# A minibinder at the surface of a TetR/AcrR regulator

The target, a TetR/AcrR family transcriptional regulator from Streptosporangiales: MVENRARRDQLGDAAIEVLAGQGGRGLTHRAVDRAAGLPEGTAKNYFPTRDSLLQAAAERCVERYWSELRQAELHTVDQLLALLRQLIDRALTVNRPRVLAYIELHAEASRNPQVQRTLARLTRADLDLHLAAHQAAGLPATRESAAIVTLTINSALTYLLTQEPDVLASYGLDDLDHFLSRLISTTYPHHRR

The starting minibinder, 85 residues long: MKKMTLKELNKKVEELVEKFKKLKDEAEMKALSKEIIELFKEFVKQNPGANVHNLKMILAYVKFATNRDFLFKEADEIFESREKS

Here is the predicted structure of the unmutated complex.
């Protein structure tokens, strides 16, 4: 069977663009086909239901950033801090639509059990990745400590995308290197850089 | 024969995971999971001082992408053993 992964990825990226720009209400097969520049009916052929489109978008949202995370070879806290900073910088630029779409997917999950199950799978895997990253850096990490850091960074990303500069400054988000350094040192208080 | 780098391991694992995702036969899935586990074993053999937590990041991706965690239990055991030594 000829694999058509490139087309699935194209449609997933288009679904992300629709979610990021138009929210969950805008996500239809027709909107995805238009965003992808593809003939009407293409998205439905690959993703027969709206839930399958939402699942594809959700998985696509994290793929690039997870690839970046697992390709880093971590040995020190300074390397972890640099990686986390790079991931945030990319989340605000090249990956911005994926972060915006992911926020919309969380809103959808509050009333859509299928999306909630998809996000649960993604969230568990994301925590496993971050736990391993903290451990690779030499931190005495547990699932709890990794979760605190991950939740804090995800909340900070939402603010970075939605709040005015004065609000960001009041949260310390105008200096991300300092913010990340303090987050790690607060979570791991016996660690030295 | 040169040592496999972490970047090369990631690439080879990604290729096998993509092949895995196309399979429908459980026996073929099991065989392919063994190929992935052998890549982890080969890496560890070639890099005895490796920081196995970097490998655990790759394994977390494999488990998610295959949705077949139980097929990779041997990899978990290898990494847990190396963590304790």
């Amino acid at each position: 069977m000829v694999e058509n992964r490139a087309r699935r990825d194209q449609l997933g990226d288009a679904a992300i663009e629709v979610l990021a720009g138009q929210g969950g209400r805008g996500l239809t097969h027709r909107a995805v086909d238009r965003a992808a520049g593809l003939p009407e009916g293409t998205a439905k052929n690959y993703f027969p239901t709206r839930d399958s489109l939402l699942q594809a978008a959700a998985e696509r949202c994290v793929e690039r950033y997870w690839s970046e995370l697992r390709q880093a070879e971590l040995h020190t806290v300074d390397q972890l801090l640099a990686l986390l900073r790079q991931l945030i910088d990319r989340a605000l630029t090249v990956n911005r639509p994926r972060v915006l779409a992911y926020i919309e997917l969380h809103a959808e999950a509050s009333r859509n059990p299928q999306v909630q199950r998809t996000l649960a799978r993604l969230t568990r895997a994301d925590l496993d990745l971050h736990l391993a990253a903290h451990q690779a850096a030499g931190l005495p990490a547990t699932r709890e400590s990794a979760a605190i850091v991950t939740l804090t960074i995800n909340s900070a990303l939402t603010y970075l995308l939605t709040q005015e500069p004065d609000v960001l400054a009041s949260y310390g988000l105008d200096d991300l290197d300092h913010f990340l350094s303090r987050l790690i040192s607060t979570t791991y208080p016996h660690h030295r850089r | 024969m040169k040592k496999m780098t972490l970047k090369e391991l990631n690439k080879k694992v990604e290729e096998l995971v993509e092949k895995f995702k196309k399979l429908k036969d459980e026996a073929e899935m099991k065989a392919l999971s063994k190929e992935i586990i052998e890549l982890f074993k080969e890496f560890v053999k070639q890099n005895p001082g490796a920081n196995v937590h970097n490998l655990k990041m790759i394994l977390a991706y494999v488990k998610f992408a295959t949705n077949r965690d139980f097929l990779f239990k041997e990899a978990d055991e290898i990494f847990e053993s190396r963590e304790k030594s």

The site combined several target helices with a loop. Helix 1 of the binder met the target's Arg5, Arg70, Gln71 and Glu73. Helix 3 ran from the target's Gln135 and Ala136, across Leu129, to a patch around Trp66 and Arg121. Every structure and binding outcome described here was computed, not measured.

Each variant was made from the best design so far, called the template, and compared with it.

## Helix 3 and the edges of the site

Predicted binding of the target deteriorated sharply after A60M + N67W. In the template, Ala60 had rested against the target's Asp128 and Leu129, and Asn67 had hydrogen-bonded to the target's Arg121. The variant could not be placed reliably on the target, so crowding by the larger side chains was only a possible explanation.

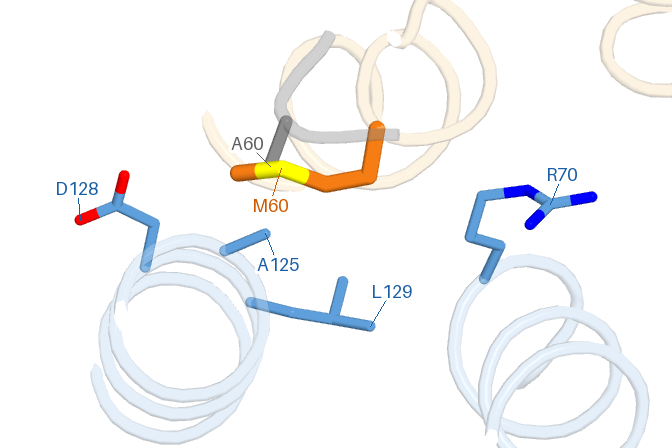
A60M, with the old side chain in gray, the new one in orange, and target residues Arg70, Ala125, Asp128 and Leu129 in blue. Only one of the repeated predictions is pictured each time, with dashes for its possible hydrogen bonds; the text counts only contacts that most of the models share.

K34Q + D69S + S81A made no appreciable difference to predicted complex formation. These positions, on binder helices 2 and 4, had no lasting contact with the target before or after mutation, which probably explained their tolerance.

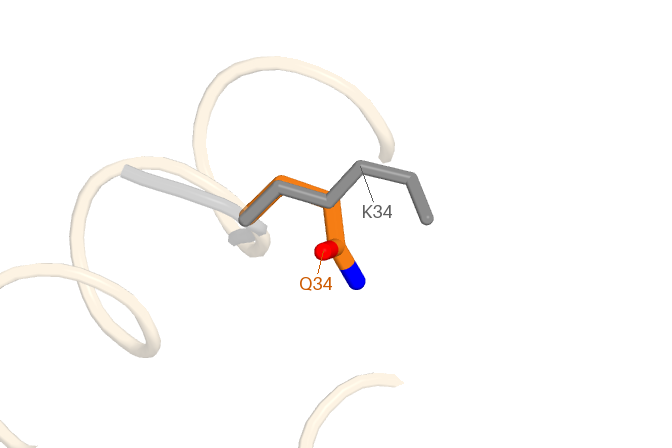
K34Q, with no target residue near enough to be drawn.

For the L6F + N67Q variant, modelled binding persisted essentially unchanged. Binder Phe6 kept the leucine's contact with target Glu73 and also reached Gln71. Binder Gln67 only grazed target Arg121, giving up the asparagine's hydrogen bond. The mutations may have been individually neutral or may have offset each other.

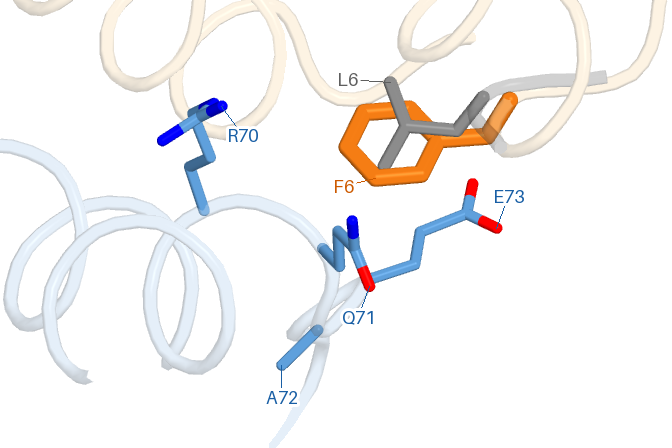
L6F beside target residues Arg70, Gln71, Ala72 and Glu73.

With L6F + H53F, the binder was expected to bind far less avidly. Its Phe6 lay against target Ala72 and Glu73. Its Phe53 still touched target Gln135 and Ala136, but the nonpolar ring could not reproduce histidine's hydrogen bond to Gln135. Because L6F had just been tolerated, suspicion fell on H53F.

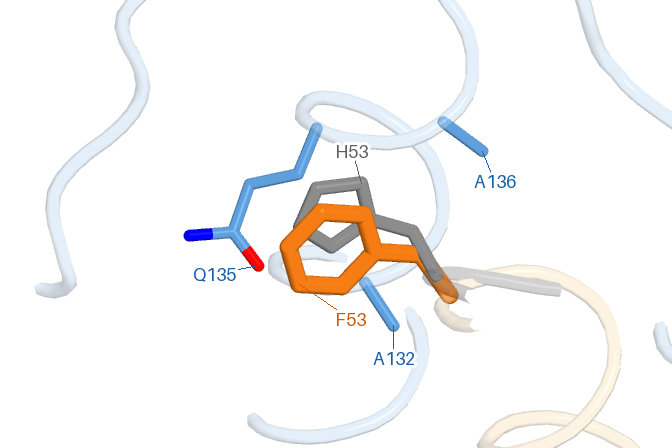
H53F beside target residues Ala132, Gln135 and Ala136.

## The middle of helix 3 and its neighbors

Computed binding deteriorated after M57Q + A60I + N67D. Binder Met57 had nestled among target Arg70, Leu129, Ala132 and Ala133. Glutamine touched Leu69 and hydrogen-bonded to the Leu129 backbone but left the arginine and both alanines, suggesting that an amide suited this largely nonpolar patch poorly. Binder Ile60 kept the alanine's partners, and binder Asp67 formed a salt bridge with target Arg121. No single mutation could be blamed.

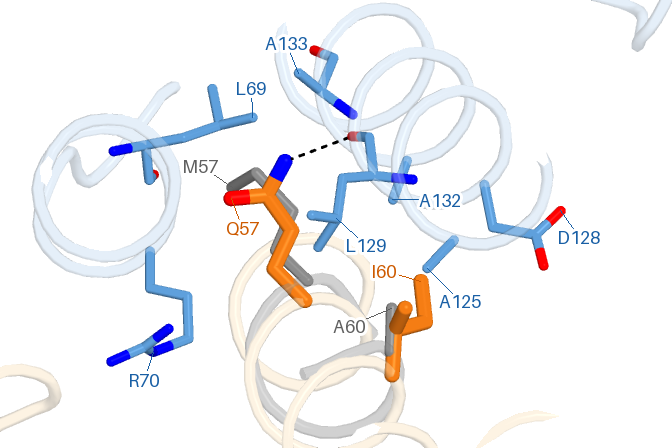
M57Q + A60I among target residues Leu69, Arg70, Asp128, Leu129, Ala132 and Ala133.

The predicted consequence of E18Y + A60I for complex formation was a gain, and this variant became the template. Binder Tyr18 stayed against target Arg5 without the glutamate's salt bridge. Binder Ile60 met target Asp128 and Leu129, as alanine had. Its branched hydrocarbon plausibly filled the space over Leu129 better, although the two mutations were not tested separately.

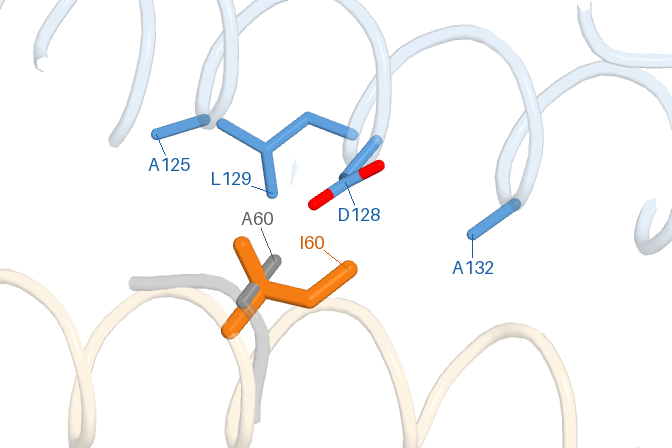
A60I facing target residues Ala125, Asp128, Leu129 and Ala132.

For the L6I + H53N + I60L variant, binding was predicted to weaken. Binder Ile6 still touched target Glu73, Asn53 lacked the hydrogen bond to target Gln135, and Leu60 additionally reached target Trp66. The binder shifted, parting its Tyr18 from target Arg5 and pairing its Lys21 with target Asp9 and Glu63, close to the like-charged Arg60. The new salt bridges evidently did not compensate.

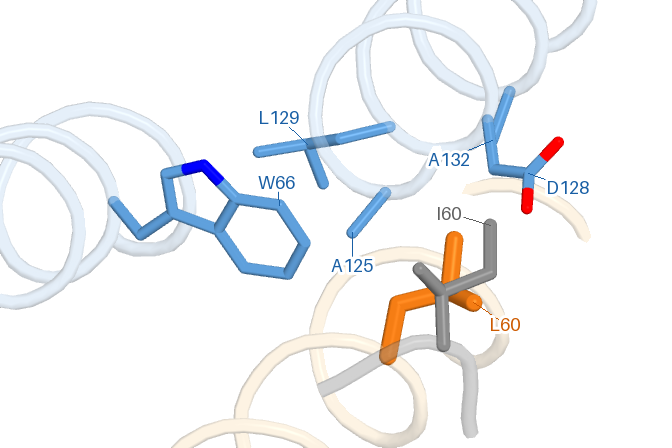
I60L with target residues Trp66, Ala125, Asp128, Leu129 and Ala132.

With N51H + M57F, the modelled binder bound much less avidly. Asn51, in a binder loop, had hydrogen-bonded to the target backbone at Leu74 and Ala136, whereas histidine found no stable partner. Binder Phe57 touched more of the target than methionine had, including Leu69 and Leu74, but the binder moved and its Asn10 lost its bond to the target's Arg70 backbone. Either the missing loop anchor or the rigid ring could have been responsible.

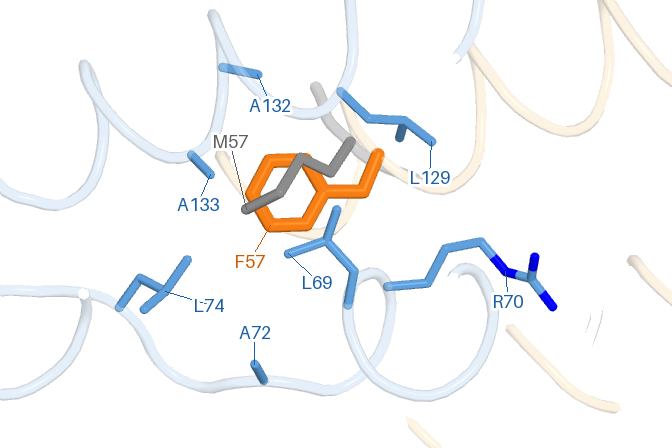
M57F among target residues Leu69, Arg70, Leu74, Leu129, Ala132 and Ala133.

## Helix 1 and the far end of helix 3

Predicted binding remained comparable after N10D + Y18E, and the template was kept. Binder Asp10 exchanged hydrogen bonds to target Arg70 for a salt bridge and gained a hydrogen bond to Gln71. Binder Glu18 recovered its salt bridge with target Arg5. That tyrosine could be removed pointed toward A60I as the source of the earlier gain, though N10D might have masked a loss.

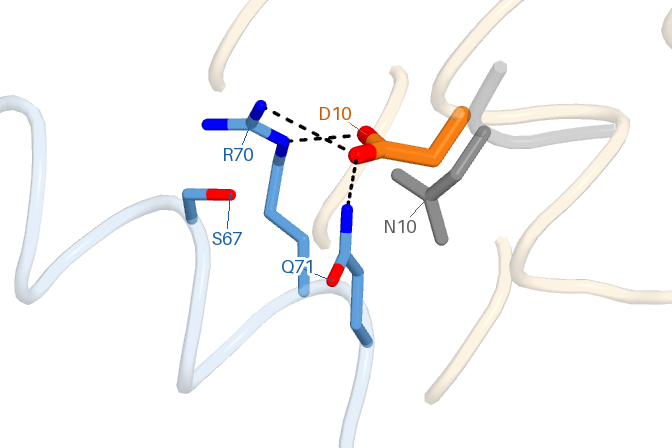
N10D beside target residues Ser67, Arg70 and Gln71.

For L6Q + I60M, the computed effect on complex formation was a large loss. Binder Gln6 stayed on target Glu73 and added a hydrogen bond to the Ala72 backbone. Binder Met60 extended to target Ala132, while binder Asn67 no longer lay against target Arg121. A long, flexible chain at position 60 may have seated helix 3 less well than compact isoleucine.

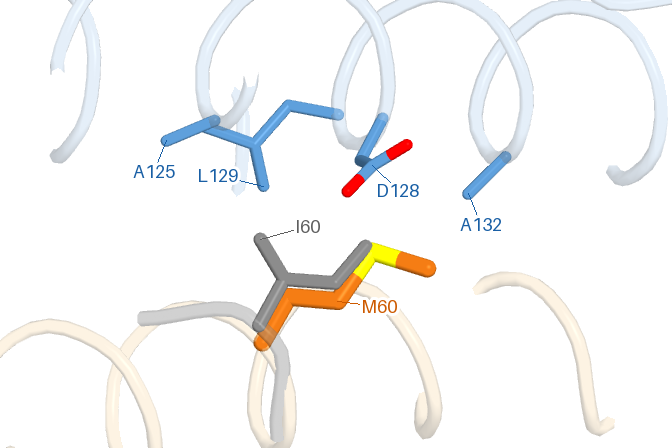
I60M facing target residues Ala125, Asp128, Leu129 and Ala132.

For the L6I + F64N variant, predicted binding deteriorated severely. Binder Ile6 added a contact with target Gln71. Binder Phe64 had spanned target Glu59, Trp66, Arg121, Leu122 and Ala125; asparagine rested only against Trp66 and Ala125, with a hydrogen bond to Arg121. The likeliest cause was that a small amide could not cover the nonpolar surface the ring had buried.

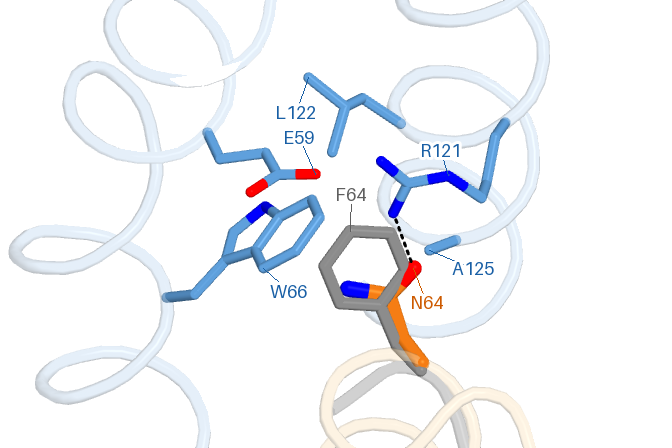
F64N among target residues Glu59, Trp66, Arg121, Leu122 and Ala125.

## The rim at target Gln135

With H53E + I60M, the binder was predicted to hold the target far less avidly. Its Glu53 remained against target Gln135 and Ala136 without the hydrogen bond. Its Met60 again reached target Ala132, and its Asn67 again lost close packing with target Arg121. This repetition strengthened the case against methionine without isolating it.

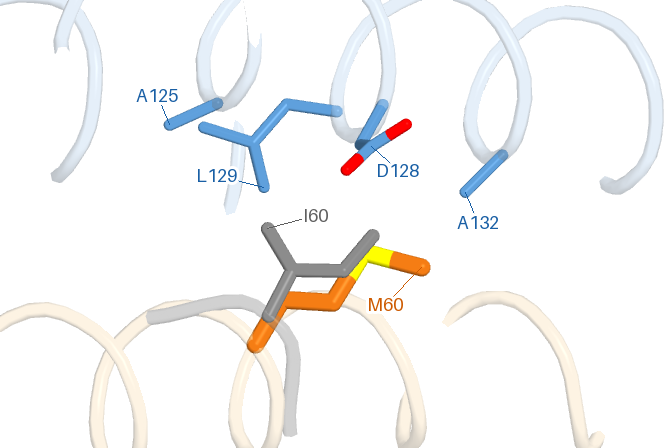
I60M, in this variant, beside target residues Ala125, Asp128, Leu129 and Ala132.

Modelled binding remained comparable after E14T + H53Y, leaving the template unchanged. Binder Thr14 gave up the salt bridge to target Arg70, and Tyr53 kept the histidine's packing but not its hydrogen bond to target Gln135. Neither interaction therefore seemed indispensable, though a new hydrogen bond from binder Tyr18 to target Arg5 may have helped. The contacts did not explain why this variant fared so much better than the one carrying H53F.

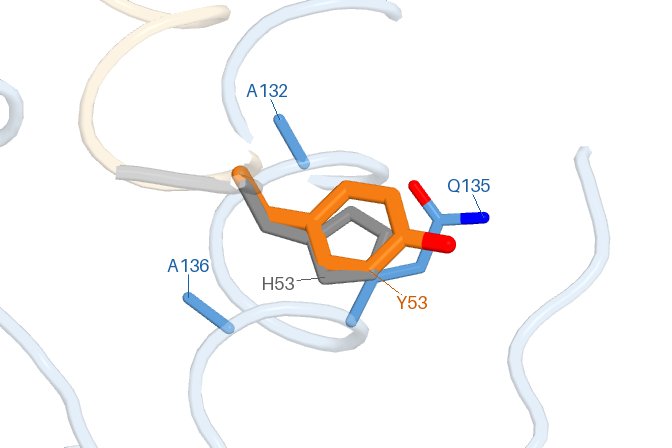
H53Y beside target residues Ala132, Gln135 and Ala136.

H53L + N54M brought a large predicted loss in complex formation. Binder Asn54 had touched target Glu73 and Leu74 and hydrogen-bonded to the Leu74 backbone. Methionine, lacking the amide, merely leaned on Leu74. Binder Leu53 also lost the bond to target Gln135, but since that loss had been tolerated once, the weakened grip on the target loop was a plausible contributor.

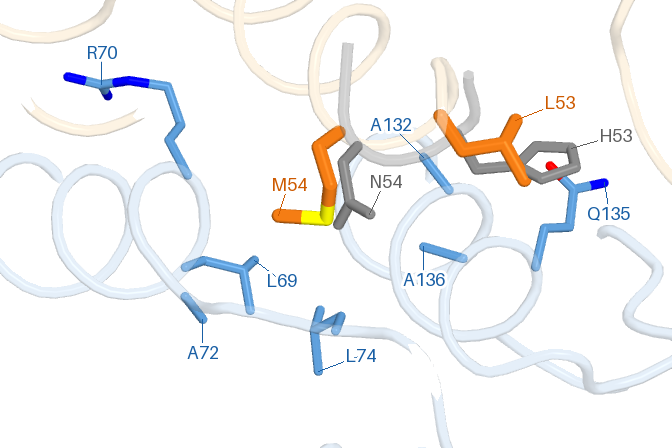
H53L + N54M near target residues Ala72, Leu74, Ala132, Gln135 and Ala136.

## The flank at target Arg5, Arg70 and Glu73

For the E14K + Y18K + I58F variant, computed binding deteriorated. Binder Lys14 only brushed target Ser67 and Arg70, forfeiting the salt bridge, and binder Lys18 placed a positive charge beside target Arg5. Binder Phe58 settled against target Arg70, which isoleucine had scarcely reached. Repulsion between the lysines and this arginine-bearing flank was a reasonable inference.

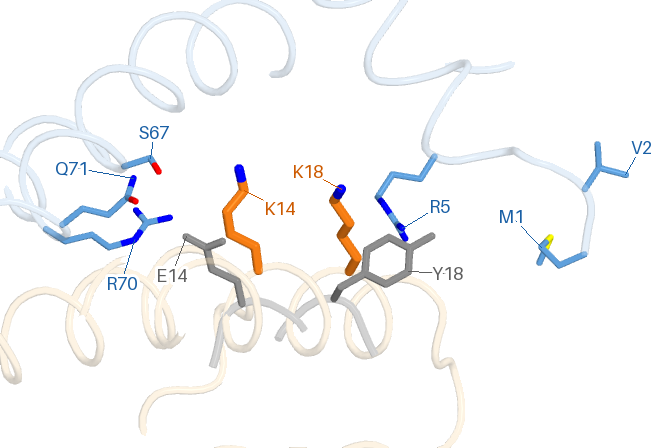
E14K + Y18K near target residues Arg5, Ser67, Arg70 and Gln71.

With L6F + L32V + F43Y, the binder was expected to bind more avidly, and this variant became the template. Its Phe6 covered target Gln71 as well as Glu73. On binder helix 2, Val32 made no lasting target contact, while Tyr43 just reached target Glu73. L6F had brought no gain in earlier combinations, so these modest contact changes did not establish which mutation helped.

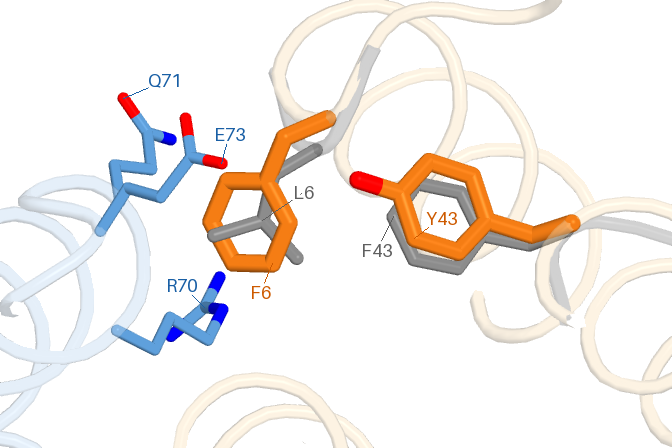
L6F + F43Y beside target residues Arg70, Gln71 and Glu73.

## The interface as a whole

That last variant was the best overall, with better predicted binding than the starting design and a confidently modelled interface. It carried L6F + E18Y + L32V + F43Y + A60I.

Its sequence: MKKMTFKELNKKVEELVYKFKKLKDEAEMKAVSKEIIELFKEYVKQNPGANVHNLKMILIYVKFATNRDFLFKEADEIFESREKS

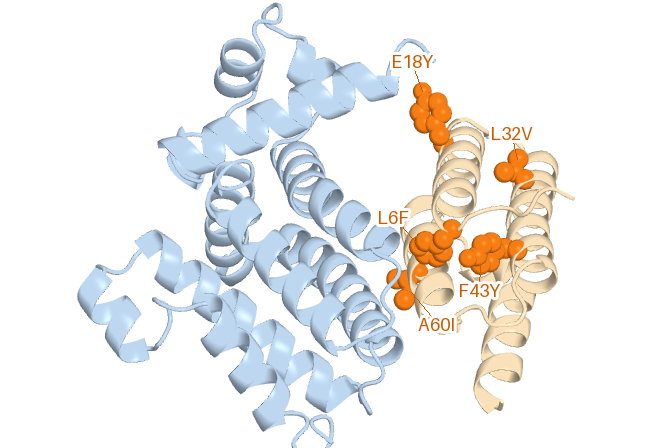
The final complex, with the target in pale blue, the binder in pale orange and the side chains that differ from the start as orange spheres.

The predictions favored a nonpolar stripe along binder helix 3: flexible Met57 over target Leu129, Ala132 and Ala133, compact Ile60 against target Asp128 and Leu129, and aromatic Phe64 beside target Trp66 and Leu122. They also favored short amides at binder positions 51 and 54, hydrogen-bonded to the target backbone. Because mutations always came in groups, these assignments remained inferences.

The periphery allowed more choice. Well-ranked binders had leucine or phenylalanine at position 6 by target Glu73, asparagine or aspartate at 10 by target Arg70, tyrosine or glutamate at 18 by target Arg5, and histidine or tyrosine at 53 by target Gln135. The predictions disfavored binders with methionine or leucine at 60, glutamine or phenylalanine at 57, a small polar residue at 64, replacements for the asparagines at 51 and 54, the other residues tried at 53, or lysines facing the target's arginines.